Student: The target is a methyltransferase from Hypocreomycetidae: MIDIIYPLLSDDDTLTKDSALSKWSELLHDIFTKNGRPMDSALKYKDQLEEAGFVDVNIVKRKWPLNRWPKDPKHKQIGTWAQQNTLDALAALSLAVFTRPDGQGGLGWSKEEVEVFLTDVRKDIKNVNIHSYWPIWSVYATKPQ
The starting minibinder is: SMENLEEALRILRRSYRRVKRMIKFHEENVSMDSEEGREIYIMLIQAKIQTEQYIDFVESLMN

Backbone model:
């Protein structure tokens, strides 16, 4: 099972907590969680599988960069795809969920507030000095006996 | 609004169909013996999974 884990991370603090990109991924994670769809469920899969009697539970952790910041050609190409995939969905997804009323699982933002915010988010996505990635966990186990 | 959710779904579903076509093409035409072939496939699977998560979420808001 392969899952993408929210929010975005960086290993070298280049994705600062006050950046627009960090705020965007944290807001999405909070909204997903409030609506009963937590995007960090893979963090619990090992314990859940062990409780169900599975053995040899293995976790393969990958980092999927959000832009071309890695020097390694393999991860640089991953970053190209991740950047475009995120940019393609960014406005539609953010507009749809951030403008929902605060009491209805959204943030109560106006369309204009979302658009201003996304201008900064796009800059951060494209900024190769921000070494952001999606954590990807692949969890495998063996059924007992 | 419902209109924003519907627009988001249209865009997300279009992206999802595109990624699925690319995965099918890759499965039928590209060797998995090379590292490059496997890397492209993994990228496509990641894009599919992320788009599925977004679609599922937007759909859940349309109750």
């Amino acid at each position: 099972m392969i899952d993408i884990i929210y929010p975005l991370l960086s290993d070298d603090d280049t994705l600062t907590k006050d950046s627009a990109l960090s705020k965007w991924s944290e807001l999405l994670h909070d909204i997903f969680t409030k609506n009963g769809r937590p995007m960090d469920s893979a963090l619990k899969y090992k314990d859940q599988l062990e409780e169900a009697g599975f053995v040899d539970v293995n976790i393969v952790k990958r980092k999927w960069p959000l832009n071309r910041w890695p020097k390694d050609p393999k991860h640089k190409q991953i970053g190209t795809w991740a950047q475009q995939n995120t940019l393609d969905a960014l406005a539609a997804l953010s507009l749809a969920v951030f403008t929902r009323p605060d009491g209805q699982g959204g943030l109560g933002w106006s369309k204009e507030e979302v658009e201003v915010f996304l201008t900064d988010v796009r800059k951060d996505i494209k900024n190769v000095n921000i070494h952001s990635y999606w954590p990807i966990w692949s969890v495998y186990a063996t059924k007992p006996q | 609004s419902m209109e924003n959710l519907e627009e988001a779904l249209r865009i997300l579903r279009r992206s999802y169909r595109r990624v699925k076509r690319m995965i099918k093409f890759h499965e039928e035409n590209v060797s998995m013996d090379s590292e490059e072939g496997r890397e492209i496939y993994i990228m496509l699977i990641q894009a599919k999974i992320q788009t599925e998560q977004y679609i599922d979420f937007v759909e859940s808001l349309m109750n």
Where do they meet?

Tutor: Binder helix 1 lies along target W81, D88, A92 and A96. Helix 2 covers a largely hydrophobic surface including target I4, F32, W64 and I78, bordered by R37, K74 and R100. All structures and outcomes here are computed predictions, not measurements.

Student: How would you categorise the first step, L to V at position 5?

Tutor: As affinity-neutral in the prediction. Binder L5, in helix 1, rests against target A96, which the shorter valine hardly reaches, so that contact seems to matter little. The starting design remains the parent, meaning the best design so far.

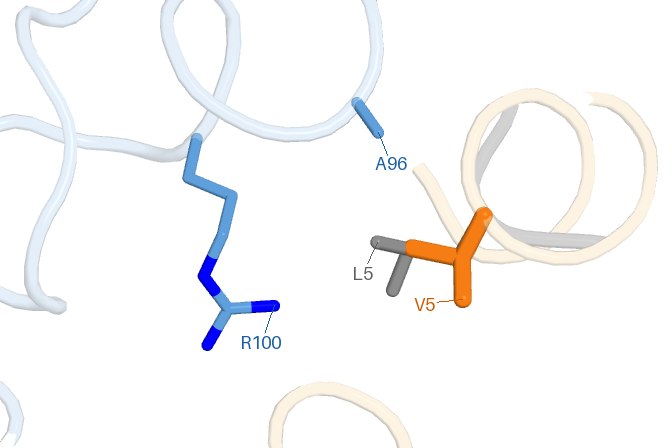
L to V at position 5 near target A96 and R100, with the old side chain gray, the new one orange and target residues blue. Here and below, any dashes link polar atoms that lie close in one sampled model; some don't hold up in repeat predictions, and the text doesn't count them.

Student: If the binder carried M to I at position 43 and F to W at position 57, would binding get stronger?

Tutor: No, predicted binding stays about the same. In helix 2, I43 keeps target I78 and W81 but trades W64 for Q77. W57 keeps target F32 and exchanges its other neighbours for Y6 and M39. These trades may simply balance.

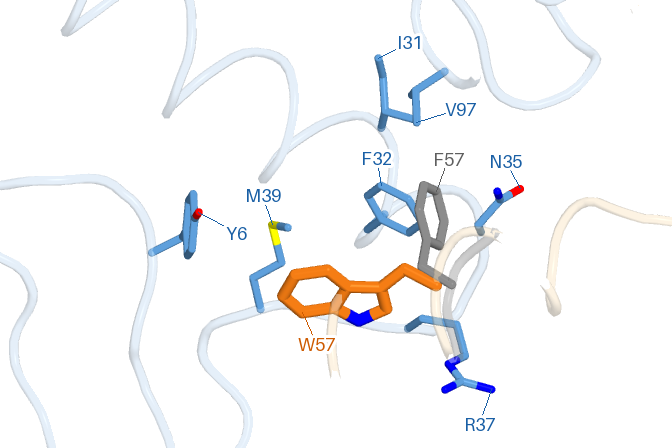
F to W at position 57, with target Y6, F32, R37 and M39.

Student: Suppose the parent acquires Q to M at position 50 and Y to H at position 54. Which way does binding move?

Tutor: Probably nowhere; the prediction stays flat. M50 gives up hydrogen bonds to target Y6 and N85, keeps I4 and adds nonpolar contact with W64 and W134. The smaller H54 still hydrogen-bonds to target Y6 but loses F32.

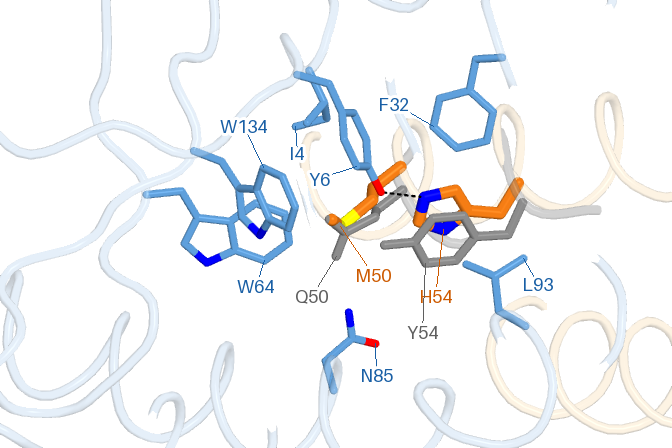
Q to M at position 50 and Y to H at position 54, with target I4, Y6 and W64.

Student: Are L to E at position 5 and Q to E at position 46 likely to make the binder stickier?

Tutor: Yes, it is predicted to be stickier. E5 replaces contact with target A96 by a salt bridge to R100. E46 stays against target W64 and I136 and adds a salt bridge to R62. Pairing acids with these arginines plausibly helps, though neither edit can be credited alone. Both enter the parent.

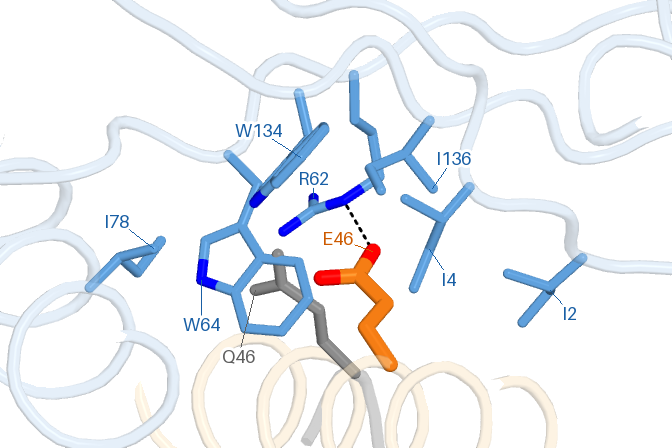
Q to E at position 46, with target R62, W64 and I136.

Student: Is the variant with E to P at position 5 and E to Q at position 39 predicted to strengthen or weaken binding?

Tutor: Predicted to weaken it. P5 loses the bridge to target R100 and only grazes A96. Q39 still touches target K74 but lacks the parent's bridge from this position to R62. Either lost charge pair could contribute.

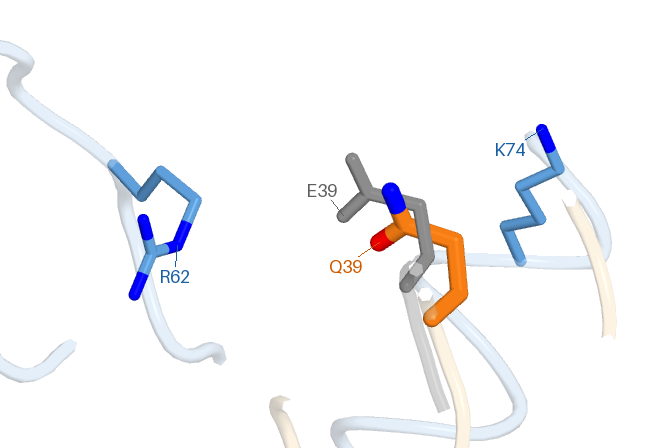
E to Q at position 39, with target R62 and K74.

Student: What happens if we go with R to K at position 18 and S to N at position 60?

Tutor: Nothing really; modelled binding is roughly unchanged. K18 loses the salt bridge to target D88, while N60 hydrogen-bonds to target R37 as serine does. Binder D56 gains a bridge to that arginine, which may compensate.

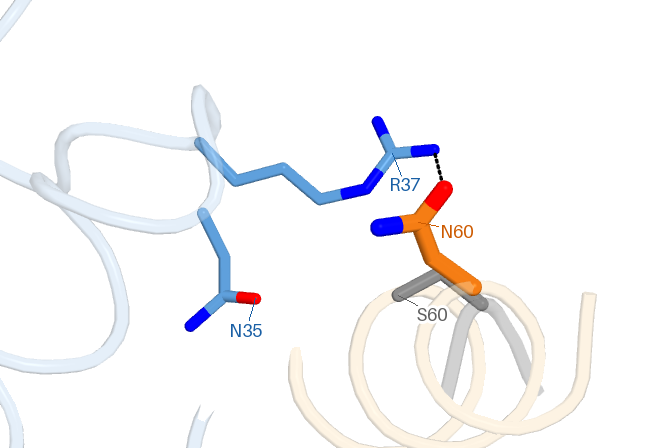
S to N at position 60, with target N35 and R37.

Student: How would you categorise I to V at position 42 with L to A at position 61?

Tutor: As predicted to reduce affinity. V42 nearly loses touch with target R62. At the end of helix 2, A61 still meets target R100 but loses the backbone hydrogen bond to it and the contact with V97. Both smaller side chains probably fill their spaces less well.

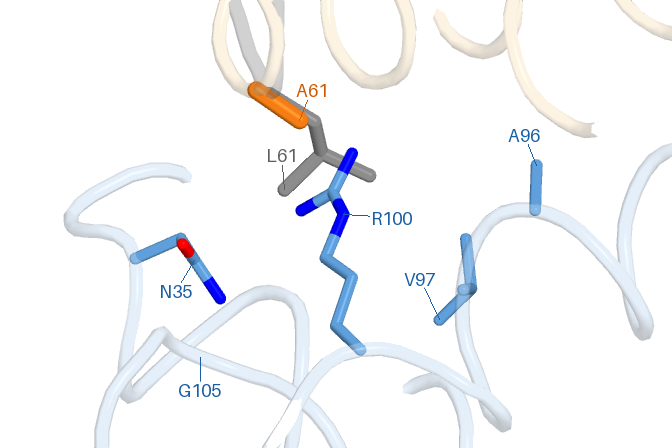
L to A at position 61, with target V97 and R100.

Student: With S to Q at position 60 and L to D at position 61, would binding get stronger?

Tutor: No, it is expected to weaken instead. Q60 keeps the hydrogen bond to target R37 but not the packing. D61 gains a salt bridge to target R100, yet loses V97 and the backbone hydrogen bond. Binder E46 also loses its bridge. A new charge pair apparently cannot cover these losses.

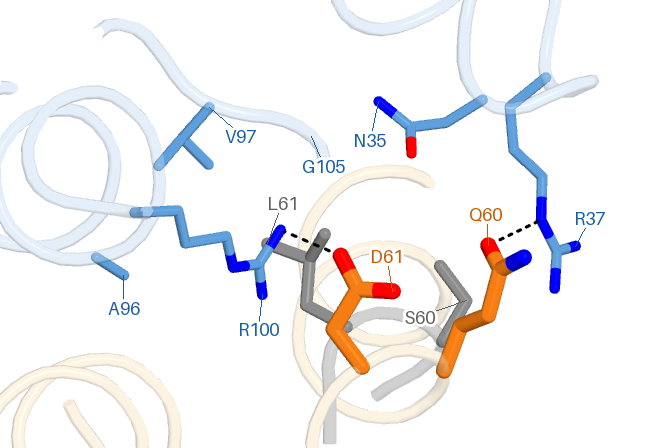
S to Q at position 60 and L to D at position 61, with target R37, V97 and R100.

Student: If the parent acquires M to F at position 43 and A to L at position 47, where does binding go?

Tutor: Upward, by the prediction. F43 keeps target I78 and W81 and adds W64 and A82. L47 keeps target W64 and reaches N85. Larger hydrophobic side chains probably fit this aromatic patch better, even though binder E46 loses its salt bridge. The pair joins the parent.

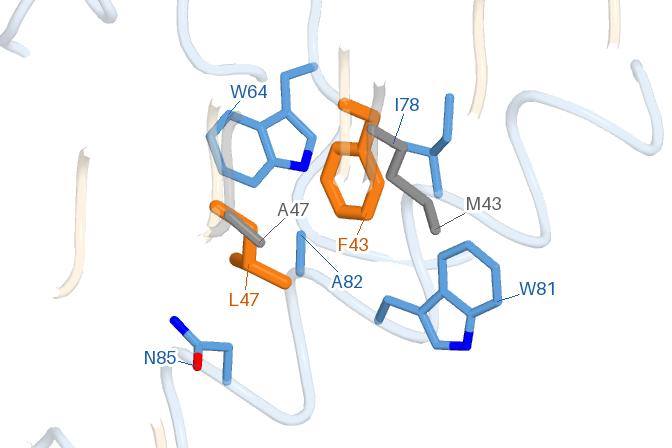
M to F at position 43 and A to L at position 47, with target W64, I78, W81, A82 and N85.

Student: Are R to Q at position 18 and Y to K at position 54 likely to make it stickier?

Tutor: No, predicted binding is about the same. Q18 loses the bridge to target D88. K54 gives up target Y6, F32 and L93 and only brushes N85. Binder E46 regains its bridge to target R62, but the contacts do not fully explain why such losses are tolerated.

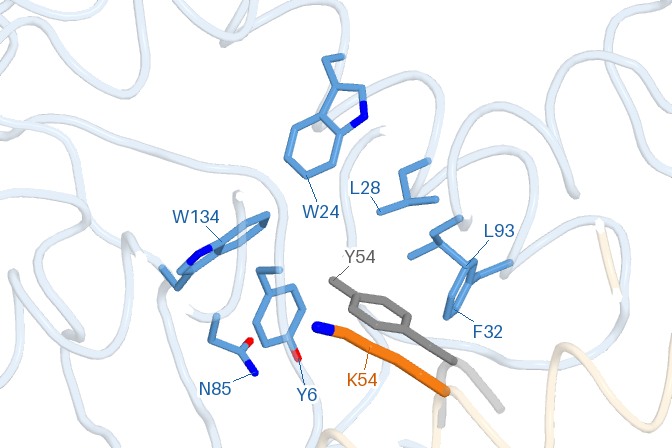
Y to K at position 54, with target Y6, F32, N85 and L93.

Student: Do E to Y at position 39 and I to V at position 40 strengthen or weaken binding?

Tutor: Neither; predicted binding stays about level. Y39 trades the salt bridge to target R62 for packing there and a hydrogen bond to H75. V40 loses target I78, and binder F43 shifts away from target W81 toward R62. The contacts seem rearranged without net benefit.

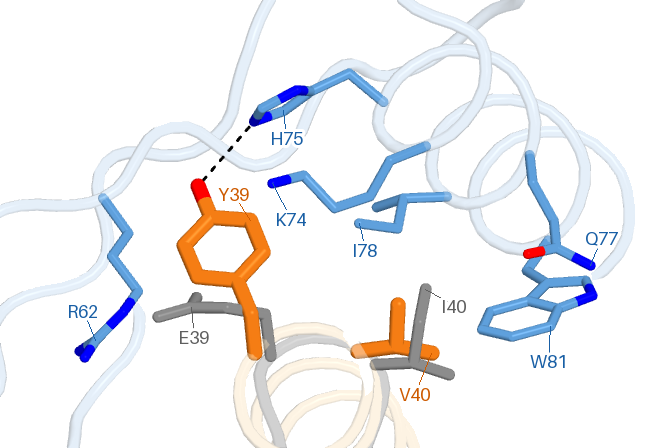
E to Y at position 39 and I to V at position 40, with target R62, K74, H75 and I78.

Student: What happens with Y to K at position 54 and D to A at position 56?

Tutor: Computed binding is roughly unchanged. K54 again loses the tyrosine's hydrogen bond and packing, while A56 removes only a faint contact with target R37. This step also suggests that binder Y54 is less essential than it looks.

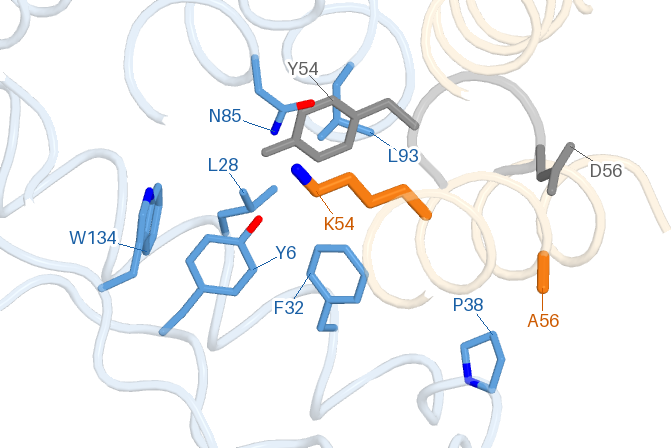
Y to K at position 54 and D to A at position 56, with target Y6, F32 and N85.

Student: Which category fits E to S at position 5 with L to H at position 61?

Tutor: Affinity-reducing, as modelled. S5 makes a hydrogen bond to target R100 in place of a salt bridge. H61 hydrogen-bonds to target N35 and R100 but leaves V97. The new polar contacts seem a poor exchange for the charge pair and hydrophobic packing.

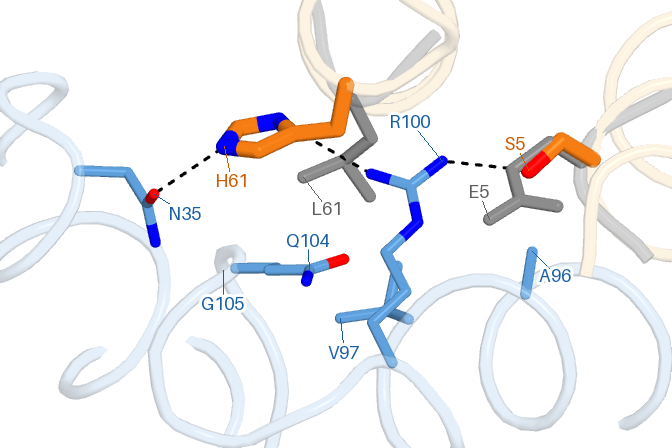
E to S at position 5 and L to H at position 61, with target N35, V97 and R100.

Student: If the binder carried Q to V at position 50, would binding get stronger?

Tutor: Yes, it is predicted to get much stronger. V50 keeps target I4 and W64 and drops the hydrogen bond to Y6. In helix 1, binder E7 gains target L95, and binder I11 gains target D88 and A91. A compact nonpolar residue may let the binder settle better. Hydrophobicity alone may not suffice, since methionine, alongside H54 in an earlier parent, brings no gain. V50 is carried forward.

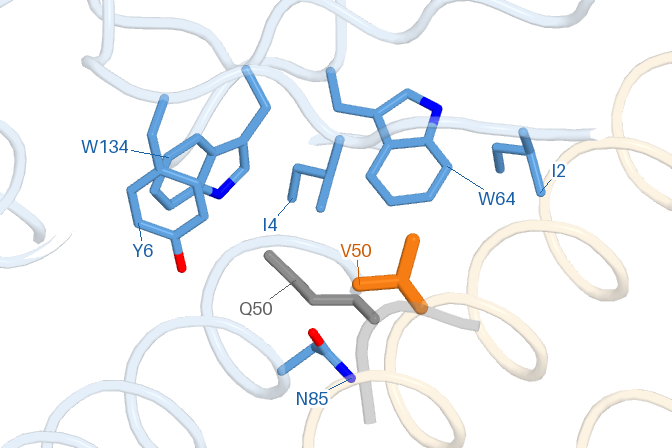
Q to V at position 50, with target I4, Y6 and W64.

Student: Suppose the parent takes E to Q at position 39 and E to P at position 46. Which way does binding move?

Tutor: Sharply downward, in the prediction. Q39 loses a salt bridge, which in this parent goes to target K74. P46 loses the bridge to target R62 and contact with W64. Proline also lacks a backbone NH and may distort the middle of helix 2.

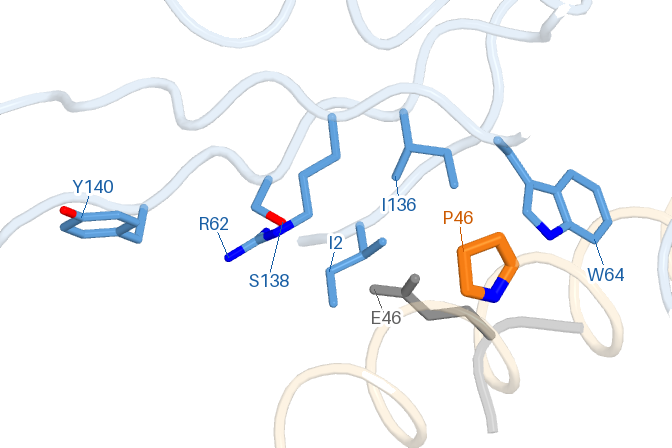
E to P at position 46, with target I2, R62, W64 and I136.

Student: Are A to P at position 8 and L to I at position 61 likely to make it stickier?

Tutor: No, it is predicted to be less sticky. Both gain contacts: P8 extends from target A92 to L95 and A96, and I61 adds target V97 and a backbone hydrogen bond to R100. However, binder N4 loses target L95 and T99, and binder E5 loses its salt bridge. Proline may disturb helix 1, though this step does not isolate it.

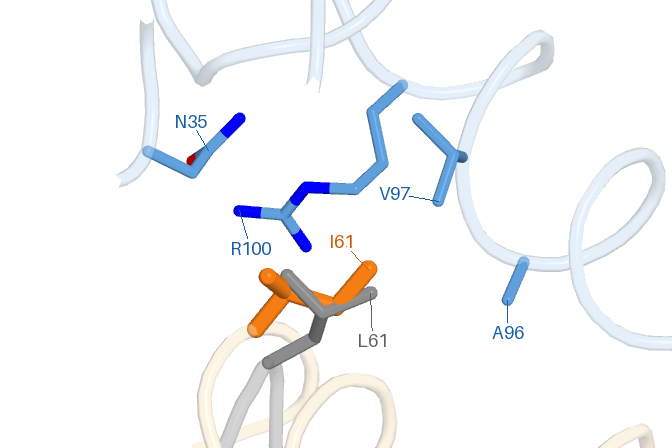
L to I at position 61, with target A96, V97 and R100.

Student: Does R to G at position 18 with F to R at position 43 strengthen or weaken binding?

Tutor: It is predicted to weaken it greatly. G18 loses target Q84 and D88. R43 leaves target W64 and W81 and brings a positive charge close to R62. Other steps tolerate losing the bridge at position 18, so I suspect R43, although glycine may also loosen helix 1.

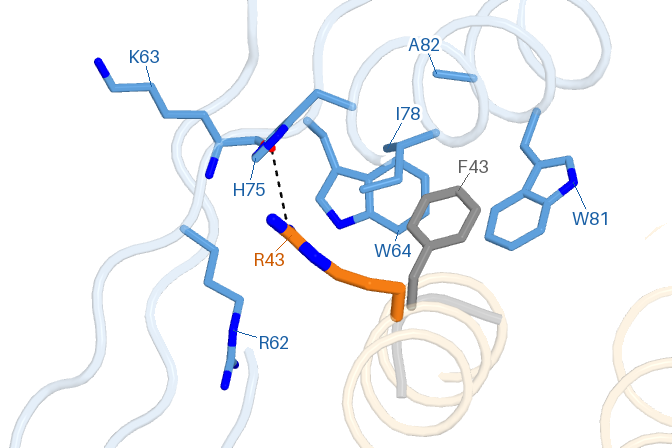
F to R at position 43, with target R62, W64, I78 and W81.

Student: Which design is best overall?

Tutor: The one carrying E5, F43, E46, L47 and V50: SMENEEEALRILRRSYRRVKRMIKFHEENVSMDSEEGREIYIFLIELKIVTEQYIDFVESLMN
It is predicted to bind far better than the start, and its interface is modelled with confidence.

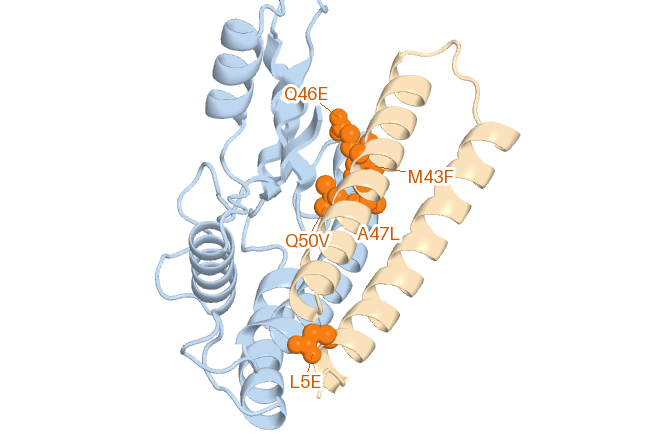
The final complex, with the target pale blue, the binder pale orange and side chains that differ from the start as orange spheres.

Student: So what does this target want from a binder?

Tutor: The predictions favor a hydrophobic helix face around target W64, with phenylalanine at binder position 43, leucine at 47 and valine at 50. Only the valine's benefit is shown on its own. They also favor glutamates at binder positions 5 and 46, facing target R100 and R62, and keeping leucine at 61, although the evidence there comes from paired edits. Binder positions 18, 54, 57 and 60 tolerate some substitution.

They argue against proline in the helices, a positive charge at position 43, and small or polar residues at 61. An extra hydrogen bond or salt bridge seems a poor bargain where it costs the hydrophobic fit at those last two positions.